Substitutions in an antibody Fv against a TfoX N-terminal domain-containing protein from Terriglobia

Target sequence: MPNKKEYLEFVTDWLAPLGEISERGMMGGHVLYCDGVVFALVANNVLYLKADDVTRPRFEALGLGPFRPFPDNPGTMQFHLPPAEFFEDSEVMEEWGWAAVEVGRRAQAKRKPKGPRGRKKK

Starting Fv, with each chain numbered sequentially: VH: EVQLVESGGNLVQPGGSLRLSCEVSGFTFSDYDMSWVRQAPGQGLEWLSIISSDGQIYYAESVKDRFTISRPDSKNTLYLQMNSLRAEDTGTYFCARGGKGFSSYLDVWGQGTTVTVSS VL: DIQMTQSPSSLSASVGDRVTITCQASQDVMMFVNWYQQKPGKAPKLLIYGASNLHTGVSSKFSGSGSGTHFTLTISSLQPEDIATYYCQQNFLESISFGGGTKVEIK

Predicted complex (target, then binder):
């Protein structure tokens, strides 16, 4: 199911306190960036926050399951549902949103991705 | 059993046109993304195009504006219309099924059909 | 577009050897890398999807790892039936591209 433009606009507006929010389309959804750092994805009109070994226990303790990108096959991604009040409480959004941005910064620091042709033009 | 069978490969002159077909069976065609991938003789794999189950279409820059992918609703057949063919389009053309879901991978491949573009 | 640099381009190893093939993406592709095996004259066959998930029916001697820009395929014990060319492939965003391939031979 494609992501609705209205939902994406709502999500990006809600996340705006974290920084400069941008999105890139892909097959099956969208990837969200904060100041050029991947921190979330949206699939089937649902937001998922990036996690790693540091933050994953918080999601698991609340039963916030990982995104399953392959409905008929095994496999998950390190992206998890936000907590229940995420879209109603700006303090919850900022706490969990900043944690996801920090995950993205840790991942970027390990890889140092770079390439003139890798910069998207659309 | 899931099967993909390409056909329509032929010898054609530069500037010519050709339509490839991929007949599918053993799965619900409308549920899956479909791709075309080619391989020049002795070379690696080159992705050409994908058409999603919901009709989104993407092309590799090398074939954009010359090739058209389609999957008519009433048929279990994927098509690739190739126009303005060039010598560098010579190769084996595979159709491939994308797995369901987010950013699909190519889980089933046909045997391929051979296209030769030569004077 | 996203470039996939695969290395080595070819290798020769003994039966029973552990073989590792690598791919480097020109930008962060998250976990969206797949691995395929192609024997001469045959269609490619999916081995690994989403960086590390073994496709149904594929031997567990194959394993994949990595995320971001660096990915590996490992063959735990090379056998004669594993002689093939192996390809990585990224499918991040609206882009799809293959690595150049690694030809694996015995001896």
């Amino acid at each position: 199911m494609p992501n609705k433009k209205e939902y994406l606009e709502f999500v990006t507006d809600w996340l705006a306190p974290l920084g400069e929010i941008s999105e890139r389309g892909m097959m099956g959804g969208h990837v969200l960036y904060c100041d050029g750092v991947v921190f979330a994805l949206v699939a089937n009109n649902v937001l998922y926050l990036k996690a790693d070994d540091v933050t994953r226990p918080r999601f698991e303790a609340l039963g916030l399951g990982p995104f399953r990108p392959f409905p008929d096959n095994p496999g998950t991604m390190q992206f998890h549902l936000p907590p229940a009040e995420f879209f109603e409480d700006s303090e919850v959004m900022e706490e969990w949103g900043w944690a996801a941005v920090e995950v993205g910064r840790r991942a970027q620091a390990k890889r140092k991705p770079k390439g003139p042709r890798g910069r998207k033009k659309k | 059993e899931v099967q993909l069978v390409e056909s329509g490969g032929n010898l054609v002159q530069p500037g010519g046109s050709l339509r490839l077909s991929c007949e599918v069976s053993g799965f619900t065609f409308s549920d899956y993304d479909m791709s075309w991938v080619r391989q020049a003789p002795g070379q690696g794999l080159e992705w050409l195009s994908i058409i999603s189950s919901d009709g989104q279409i993407y092309y590799a820059e090398s074939v954009k504006d010359r090739f058209t992918i389609s999957r008519p609703d009433s048929k279990n057949t994927l098509y690739l219309q190739m126009n303005s063919l060039r010598a560098e389009d010579t190769g084996t053309y595979f159709c491939a099924r994308g797995g369901k879901g987010f950013s699909s991978y190519l889980d089933v491949w046909g045997q391929g059909t051979t296209v030769t573009v030569s004077s | 577009d996203i470039q996939m640099t695969q290395s080595p381009s070819s290798l020769s190893a003994s039966v029973g050897d552990r073989v590792t093939i690598t791919c480097q993406a020109s930008q962060d592709v998250m976990m969206f890398v797949n691995w395929y095996q192609q024997k001469p004259g045959k269609a490619p066959k999916l081995l690994i999807y989403g960086a590390s998930n073994l496709h149904t029916g594929v031997s567990s001697k194959f394993s994949g790892s990595g995320s971001g820009t660096h990915f590996t395929l490992t063959i735990s014990s090379l056998q004669p039936e594993d002689i093939a060319t192996y390809y990585c492939q990224q499918n991040f965003l609206e882009s799809i591209s293959f690595g150049g391939g690694t030809k694996v031979e015995i001896k």

Every structure and binding outcome described here was predicted by computation, and none was measured.

Step 1. Heavy glycine 101, which only grazed target Pro69 and Pro71, was changed to asparagine. The substitution was predicted to be binding-neutral, so the starting design remained the template, the best design so far. Asn101 rested against target Gly28, while heavy Lys100 lost its salt bridge to target Asp72. Gains and losses may have balanced.

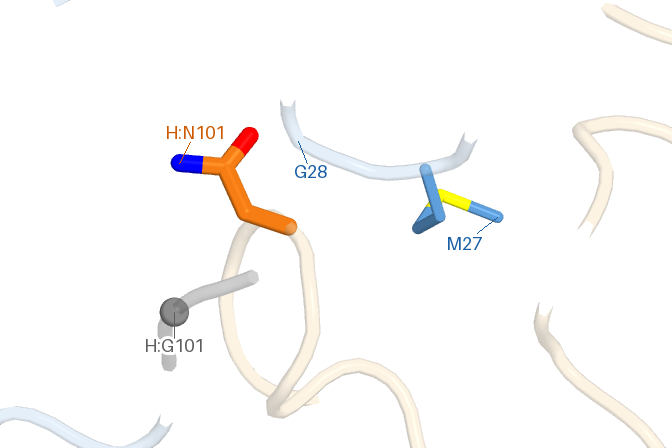
Heavy glycine 101 to asparagine beside target Met27 and Gly28, with the old binder laid onto the new pose, the old side chain gray, the new one orange and target residues blue. The close-ups each come from a single predicted structure, whose polar contacts are dashed; a bond that most other predictions lack is treated as absent in the text.

Step 2. Light methionine 30, which lay against target Val31 and Phe79, was changed to lysine. In its presence, predicted binding appeared diminished. Lys30 found no stable partner, and the pose shifted. A positive charge probably suited this region poorly, since the target brought its own Lys50 and Arg111 to the site.

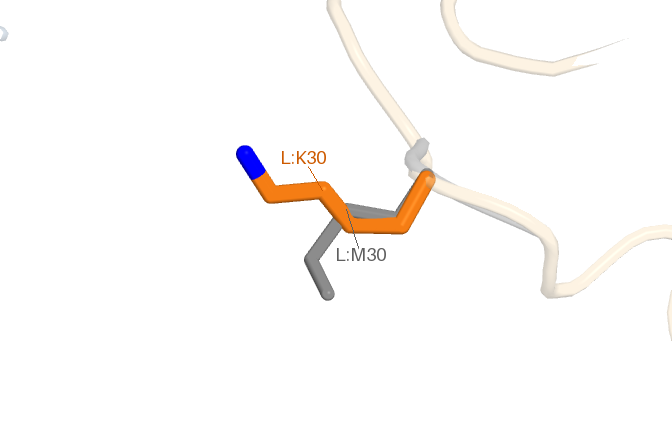
Light methionine 30 to lysine, with the old binder laid onto the new pose and no target residue near enough to draw.

Step 3. Heavy glycine 101, with its faint contact to target Pro69 and Pro71, was changed to tryptophan. Predicted affinity stood below that of the template. Trp101 reached target Met1, Gly28 and Asn44, but heavy Phe102 lost its backbone hydrogen bond to target Pro69. Since asparagine had been tolerated, the bulky indole likely disturbed the CDR-H3 loop.

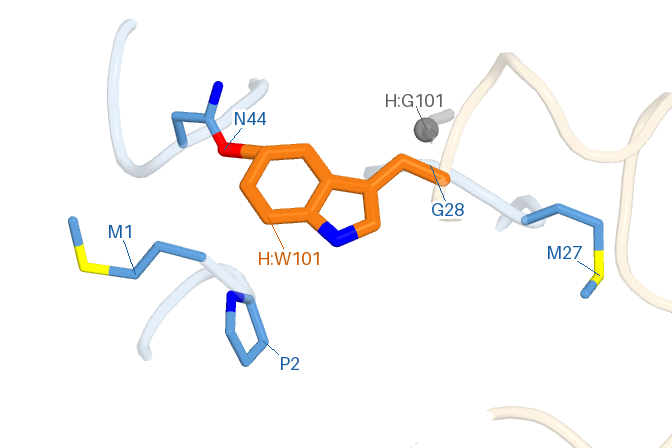
Heavy glycine 101 to tryptophan with target Met1, Pro2, Met27, Gly28 and Asn44, the old binder laid onto the new pose.

Step 4. Heavy tyrosine 105, which packed against target Phe70 and hydrogen-bonded to Asn73, was changed to threonine. The models suggested that this variant may well bind less tightly than the template. Thr105 still touched Phe70, but the hydrogen bond disappeared, and heavy Phe102 came away from target Pro69. A short, branched side chain was probably a poor replacement for a ring against Phe70.

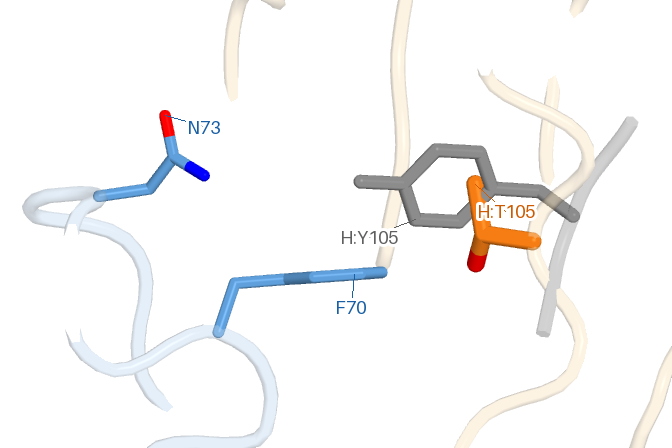
Heavy tyrosine 105 to threonine beside target Phe70 and Asn73.

Step 5. Heavy serine 52, in CDR-H2 and just brushing target Met27, was changed to glycine. This strengthened predicted binding, and the variant became the template. Gly52 made equally little contact, and heavy Ser103 lost a backbone hydrogen bond to target Met27, so the contacts did not explain the gain. Extra room or backbone freedom may have helped.

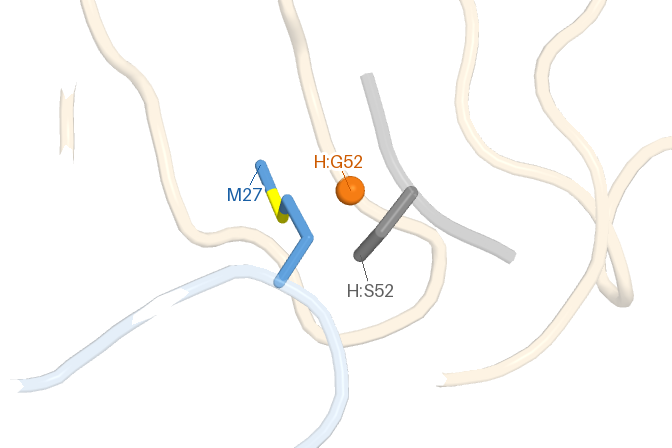
Heavy serine 52 to glycine beside target Met27.

Step 6. Light tyrosine 49, a framework residue that packed against target Phe70 and Asn73 and hydrogen-bonded to the Pro74 backbone, was changed to arginine. The substitution was a predicted loss for binding. Arg49 kept the same partners, although light Met31 left target Phe70 and light Phe92 left target Met26. A flexible, charged side chain may have supported the surrounding packing less well than a ring.

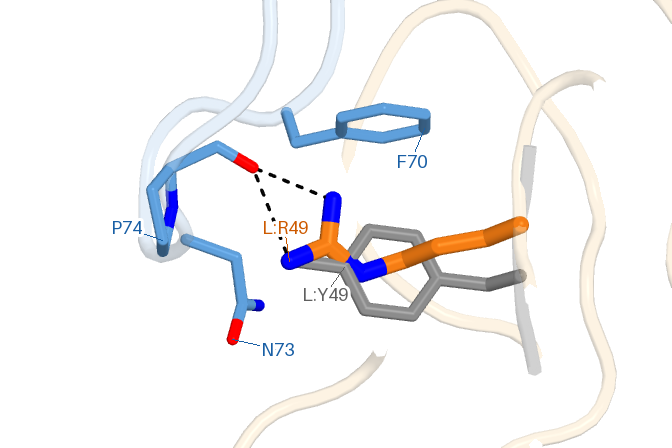
Light tyrosine 49 to arginine with target Phe70, Asn73 and Pro74.

Step 7. Heavy tyrosine 105 to histidine, light methionine 30 to glutamate and light tyrosine 49 to arginine were tried together. Both tyrosines had contacted target Phe70 and Asn73, light Tyr49 also Pro74, and light Met30 had touched target Phe79. With all three present, modelled binding appeared unaffected, and none was kept. His105 stayed on Phe70, Arg49 retained the tyrosine's partners, and Glu30 met target Val38 and formed a salt bridge with Lys50. Because Arg49 alone had been unfavorable, the other substitutions may have compensated.

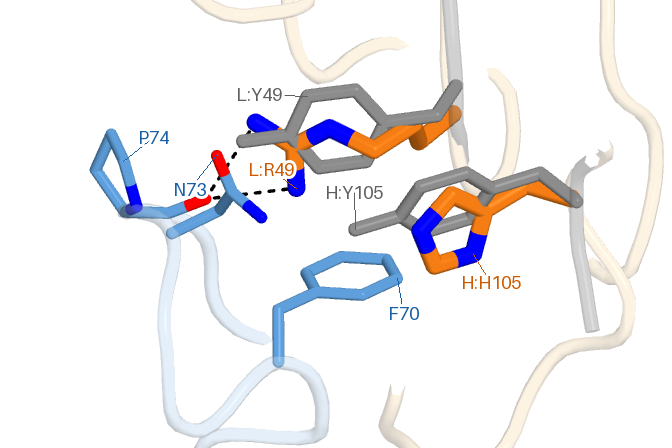
Light tyrosine 49 to arginine and heavy tyrosine 105 to histidine with target Phe70, Asn73 and Pro74.

Step 8. Heavy tyrosine 105, the partner of target Phe70 and Asn73, was changed to histidine alone. Computed affinity stood level with that of the template, which was retained. His105 kept the packing on Phe70 without the hydrogen bond to Asn73. Set beside the threonine result, this suggested that the ring mattered more than the hydroxyl.

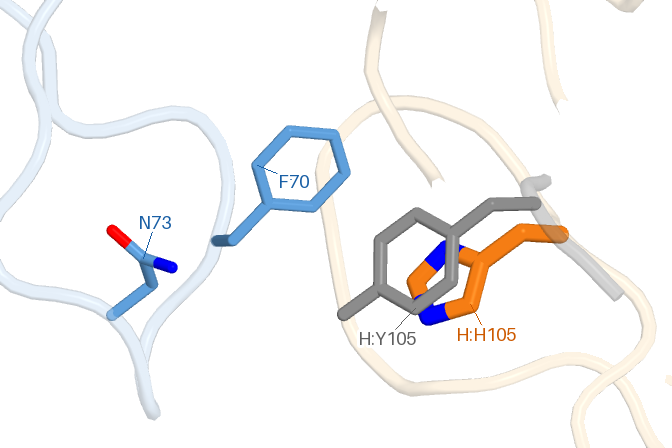
Heavy tyrosine 105 to histidine beside target Phe70 and Asn73.

Step 9. Heavy serine 104 to methionine was combined with light asparagine 91 to tyrosine and light leucine 93 to phenylalanine. The first two residues had skimmed target Met27 and Met26, respectively, and the leucine had rested on target Arg24. By prediction, this variant may well bind far less tightly than the template. Met104 packed against Met27, while Tyr91 and Phe93 gained no partners. Crowding from three larger side chains was plausible, but the contacts revealed no culprit.

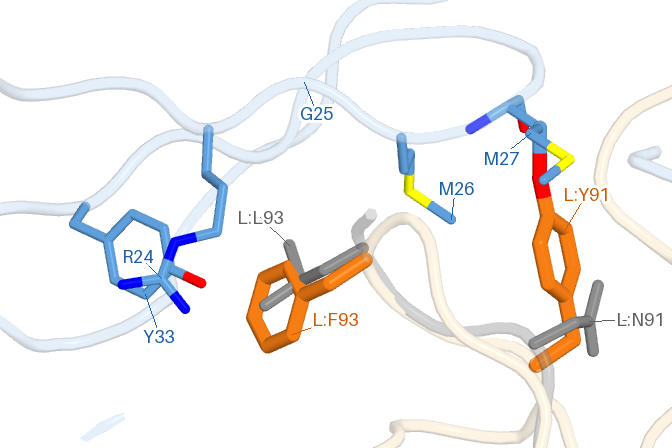
Light leucine 93 to phenylalanine and asparagine 91 to tyrosine with target Arg24, Gly25, Met26, Met27 and Tyr33.

Step 10. Heavy lysine 100, which formed a salt bridge with target Asp72, was changed to tryptophan. This greatly weakened predicted binding. Trp100 lay against target Met1 and Pro2 instead, and light Phe32 lost target Met26. The salt bridge had vanished without penalty in steps 1 and 8, so accommodating a large, rigid ring was probably part of the cost.

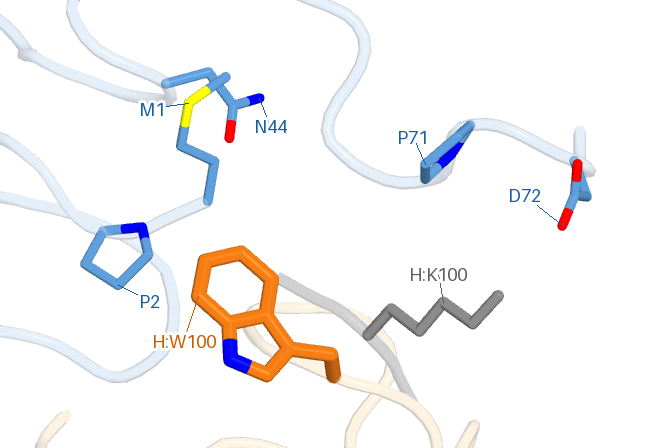
Heavy lysine 100 to tryptophan with target Met1, Pro2, Asn44, Pro71 and Asp72.

Step 11. Heavy serine 103, in light contact with target Pro69, Phe70 and Pro71, was changed to threonine. The substitution was a loss for computed binding. Thr103 only grazed target Met27 and Phe70. The contacts offered no clear reason, though a branched side chain may have constrained the loop.

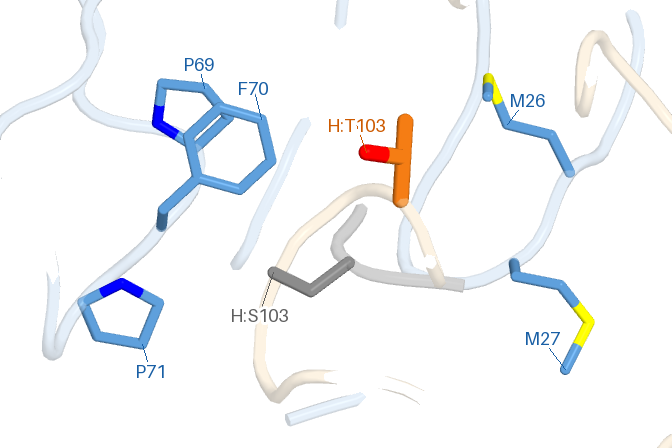
Heavy serine 103 to threonine with target Met26, Met27, Pro69, Phe70 and Pro71.

Step 12. Heavy aspartate 33 to phenylalanine was combined with heavy tyrosine 105 to histidine and light methionine 30 to glutamate. The aspartate had scarcely reached target Met27, the tyrosine had contacted target Phe70 and Asn73, and the methionine target Phe79. In their presence, predicted binding appeared enhanced, and all three entered the template. The pose shifted, with Phe33 on target Met27 and Gly28, His105 on Pro69 and Phe70, and Glu30 touching Val38 and pairing with Lys50. A nonpolar ring beside methionine and an acid beside lysine both made chemical sense, but the credit could not be divided.

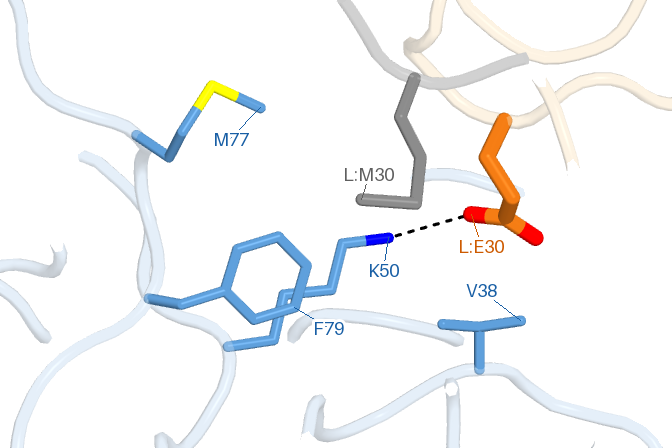
Light methionine 30 to glutamate with target Val38, Lys50, Met77 and Phe79.

Step 13. Three light-chain substitutions came together: aspartate 28 to serine, phenylalanine 32 to asparagine and leucine 93 to isoleucine. Asp28 had formed a salt bridge with target Arg111, Phe32 had packed against target Met26 and Met77, and Leu93 had touched target Arg24 and shared a backbone hydrogen bond with Met27. Predicted affinity stood far below that of the template. No reliable pose emerged, so new contacts could not be read. Removing both a charge pair and aromatic packing may have been responsible.

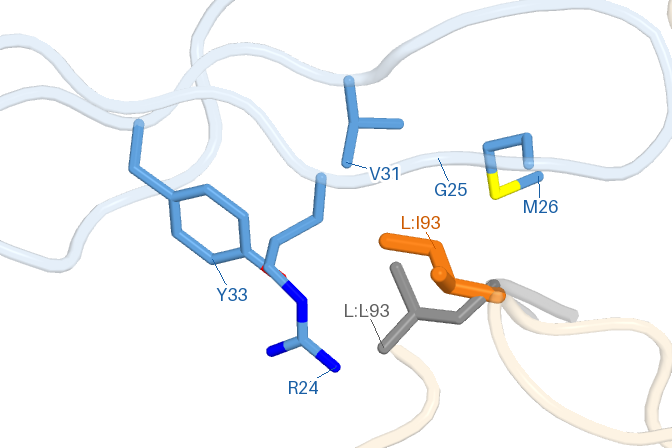
Light leucine 93 to isoleucine with target Arg24, Gly25, Met26, Val31 and Tyr33, the variant laid onto the earlier design's pose.

Step 14. Heavy tyrosine 32, in CDR-H1 and resting on target Phe70, was changed to methionine. The models indicated that this variant may well bind more tightly, and it became the template. Met32 touched target Pro71 as well as Phe70, heavy Arg97 joined it on Phe70, and heavy Phe102 gained target Tyr48 and Met77 while leaving Gly28 and Gly29. The flexible, nonpolar side chain perhaps fitted this target loop more closely.

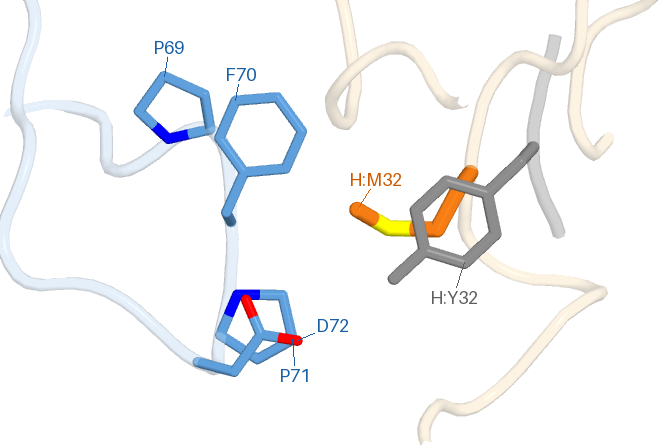
Heavy tyrosine 32 to methionine with target Pro69, Phe70, Pro71 and Asp72.

Step 15. Light serine 95, in CDR-L3 at the fringe of target Met27, was changed to glutamate. This weakened modelled binding. Glu95 held no lasting contact, the pose shifted, and heavy Met32 lost target Phe70 and Pro71. An unpaired charge near the hydrophobic packing around Met27 was a likely cause.

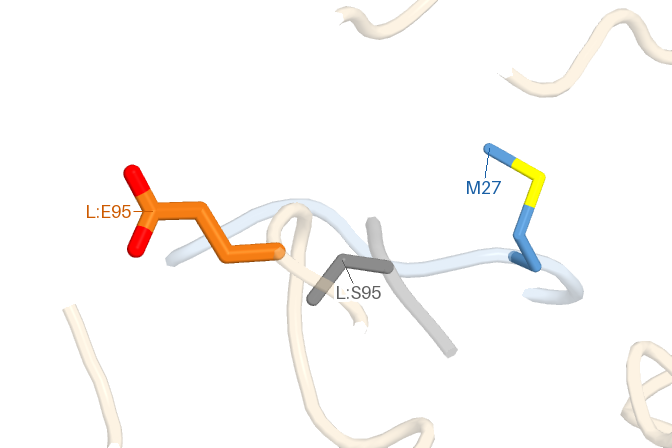
Light serine 95 to glutamate beside target Met27.

The best design was the template from step 14, carrying heavy Met32, Phe33, Gly52 and His105 and light Glu30. Its interface was modelled with confidence, and it was predicted to bind far better than the starting Fv.

Final sequence: VH: EVQLVESGGNLVQPGGSLRLSCEVSGFTFSDMFMSWVRQAPGQGLEWLSIIGSDGQIYYAESVKDRFTISRPDSKNTLYLQMNSLRAEDTGTYFCARGGKGFSSHLDVWGQGTTVTVSS VL: DIQMTQSPSSLSASVGDRVTITCQASQDVEMFVNWYQQKPGKAPKLLIYGASNLHTGVSSKFSGSGSGTHFTLTISSLQPEDIATYYCQQNFLESISFGGGTKVEIK

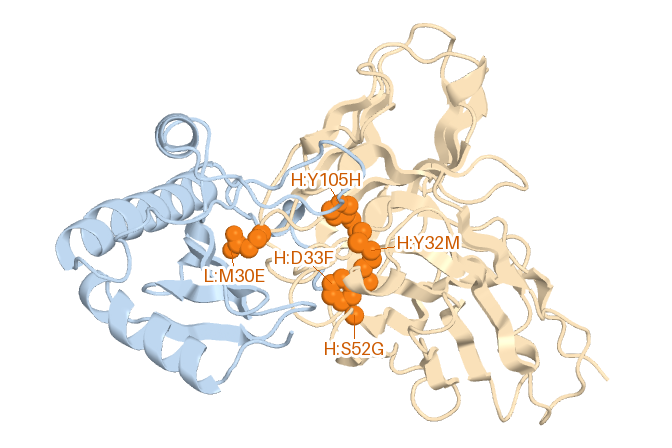
The whole final complex, with the target pale blue, the binder pale orange and side chains that differ from the start shown as orange spheres.

The predictions favored a largely hydrophobic center. Target Met27 was surrounded by heavy Phe33, Trp47, Ile50 and Tyr58 and light Ile96. Heavy Phe102 lay among target Met26, Leu41, Ala43, Tyr48, Phe67, Met77 and Phe79, with light Phe32 also covering Met26 and Met77. Along the target loop from Pro69 to Pro74, the models preferred methionine at heavy 32, a ring at heavy 105 and tyrosine at light 49. Light Asp28 and Glu30 supplied negative charge opposite target Arg111 and Lys50, although neither was tested alone.

The predictions also favored keeping glycine at heavy 52, serine at heavy 103 and lysine at heavy 100. They argued against tryptophan at heavy 100 or 101, lysine at light 30, glutamate at light 95, and enlarging several residues at once beside the target's Arg24 to Met27 stretch.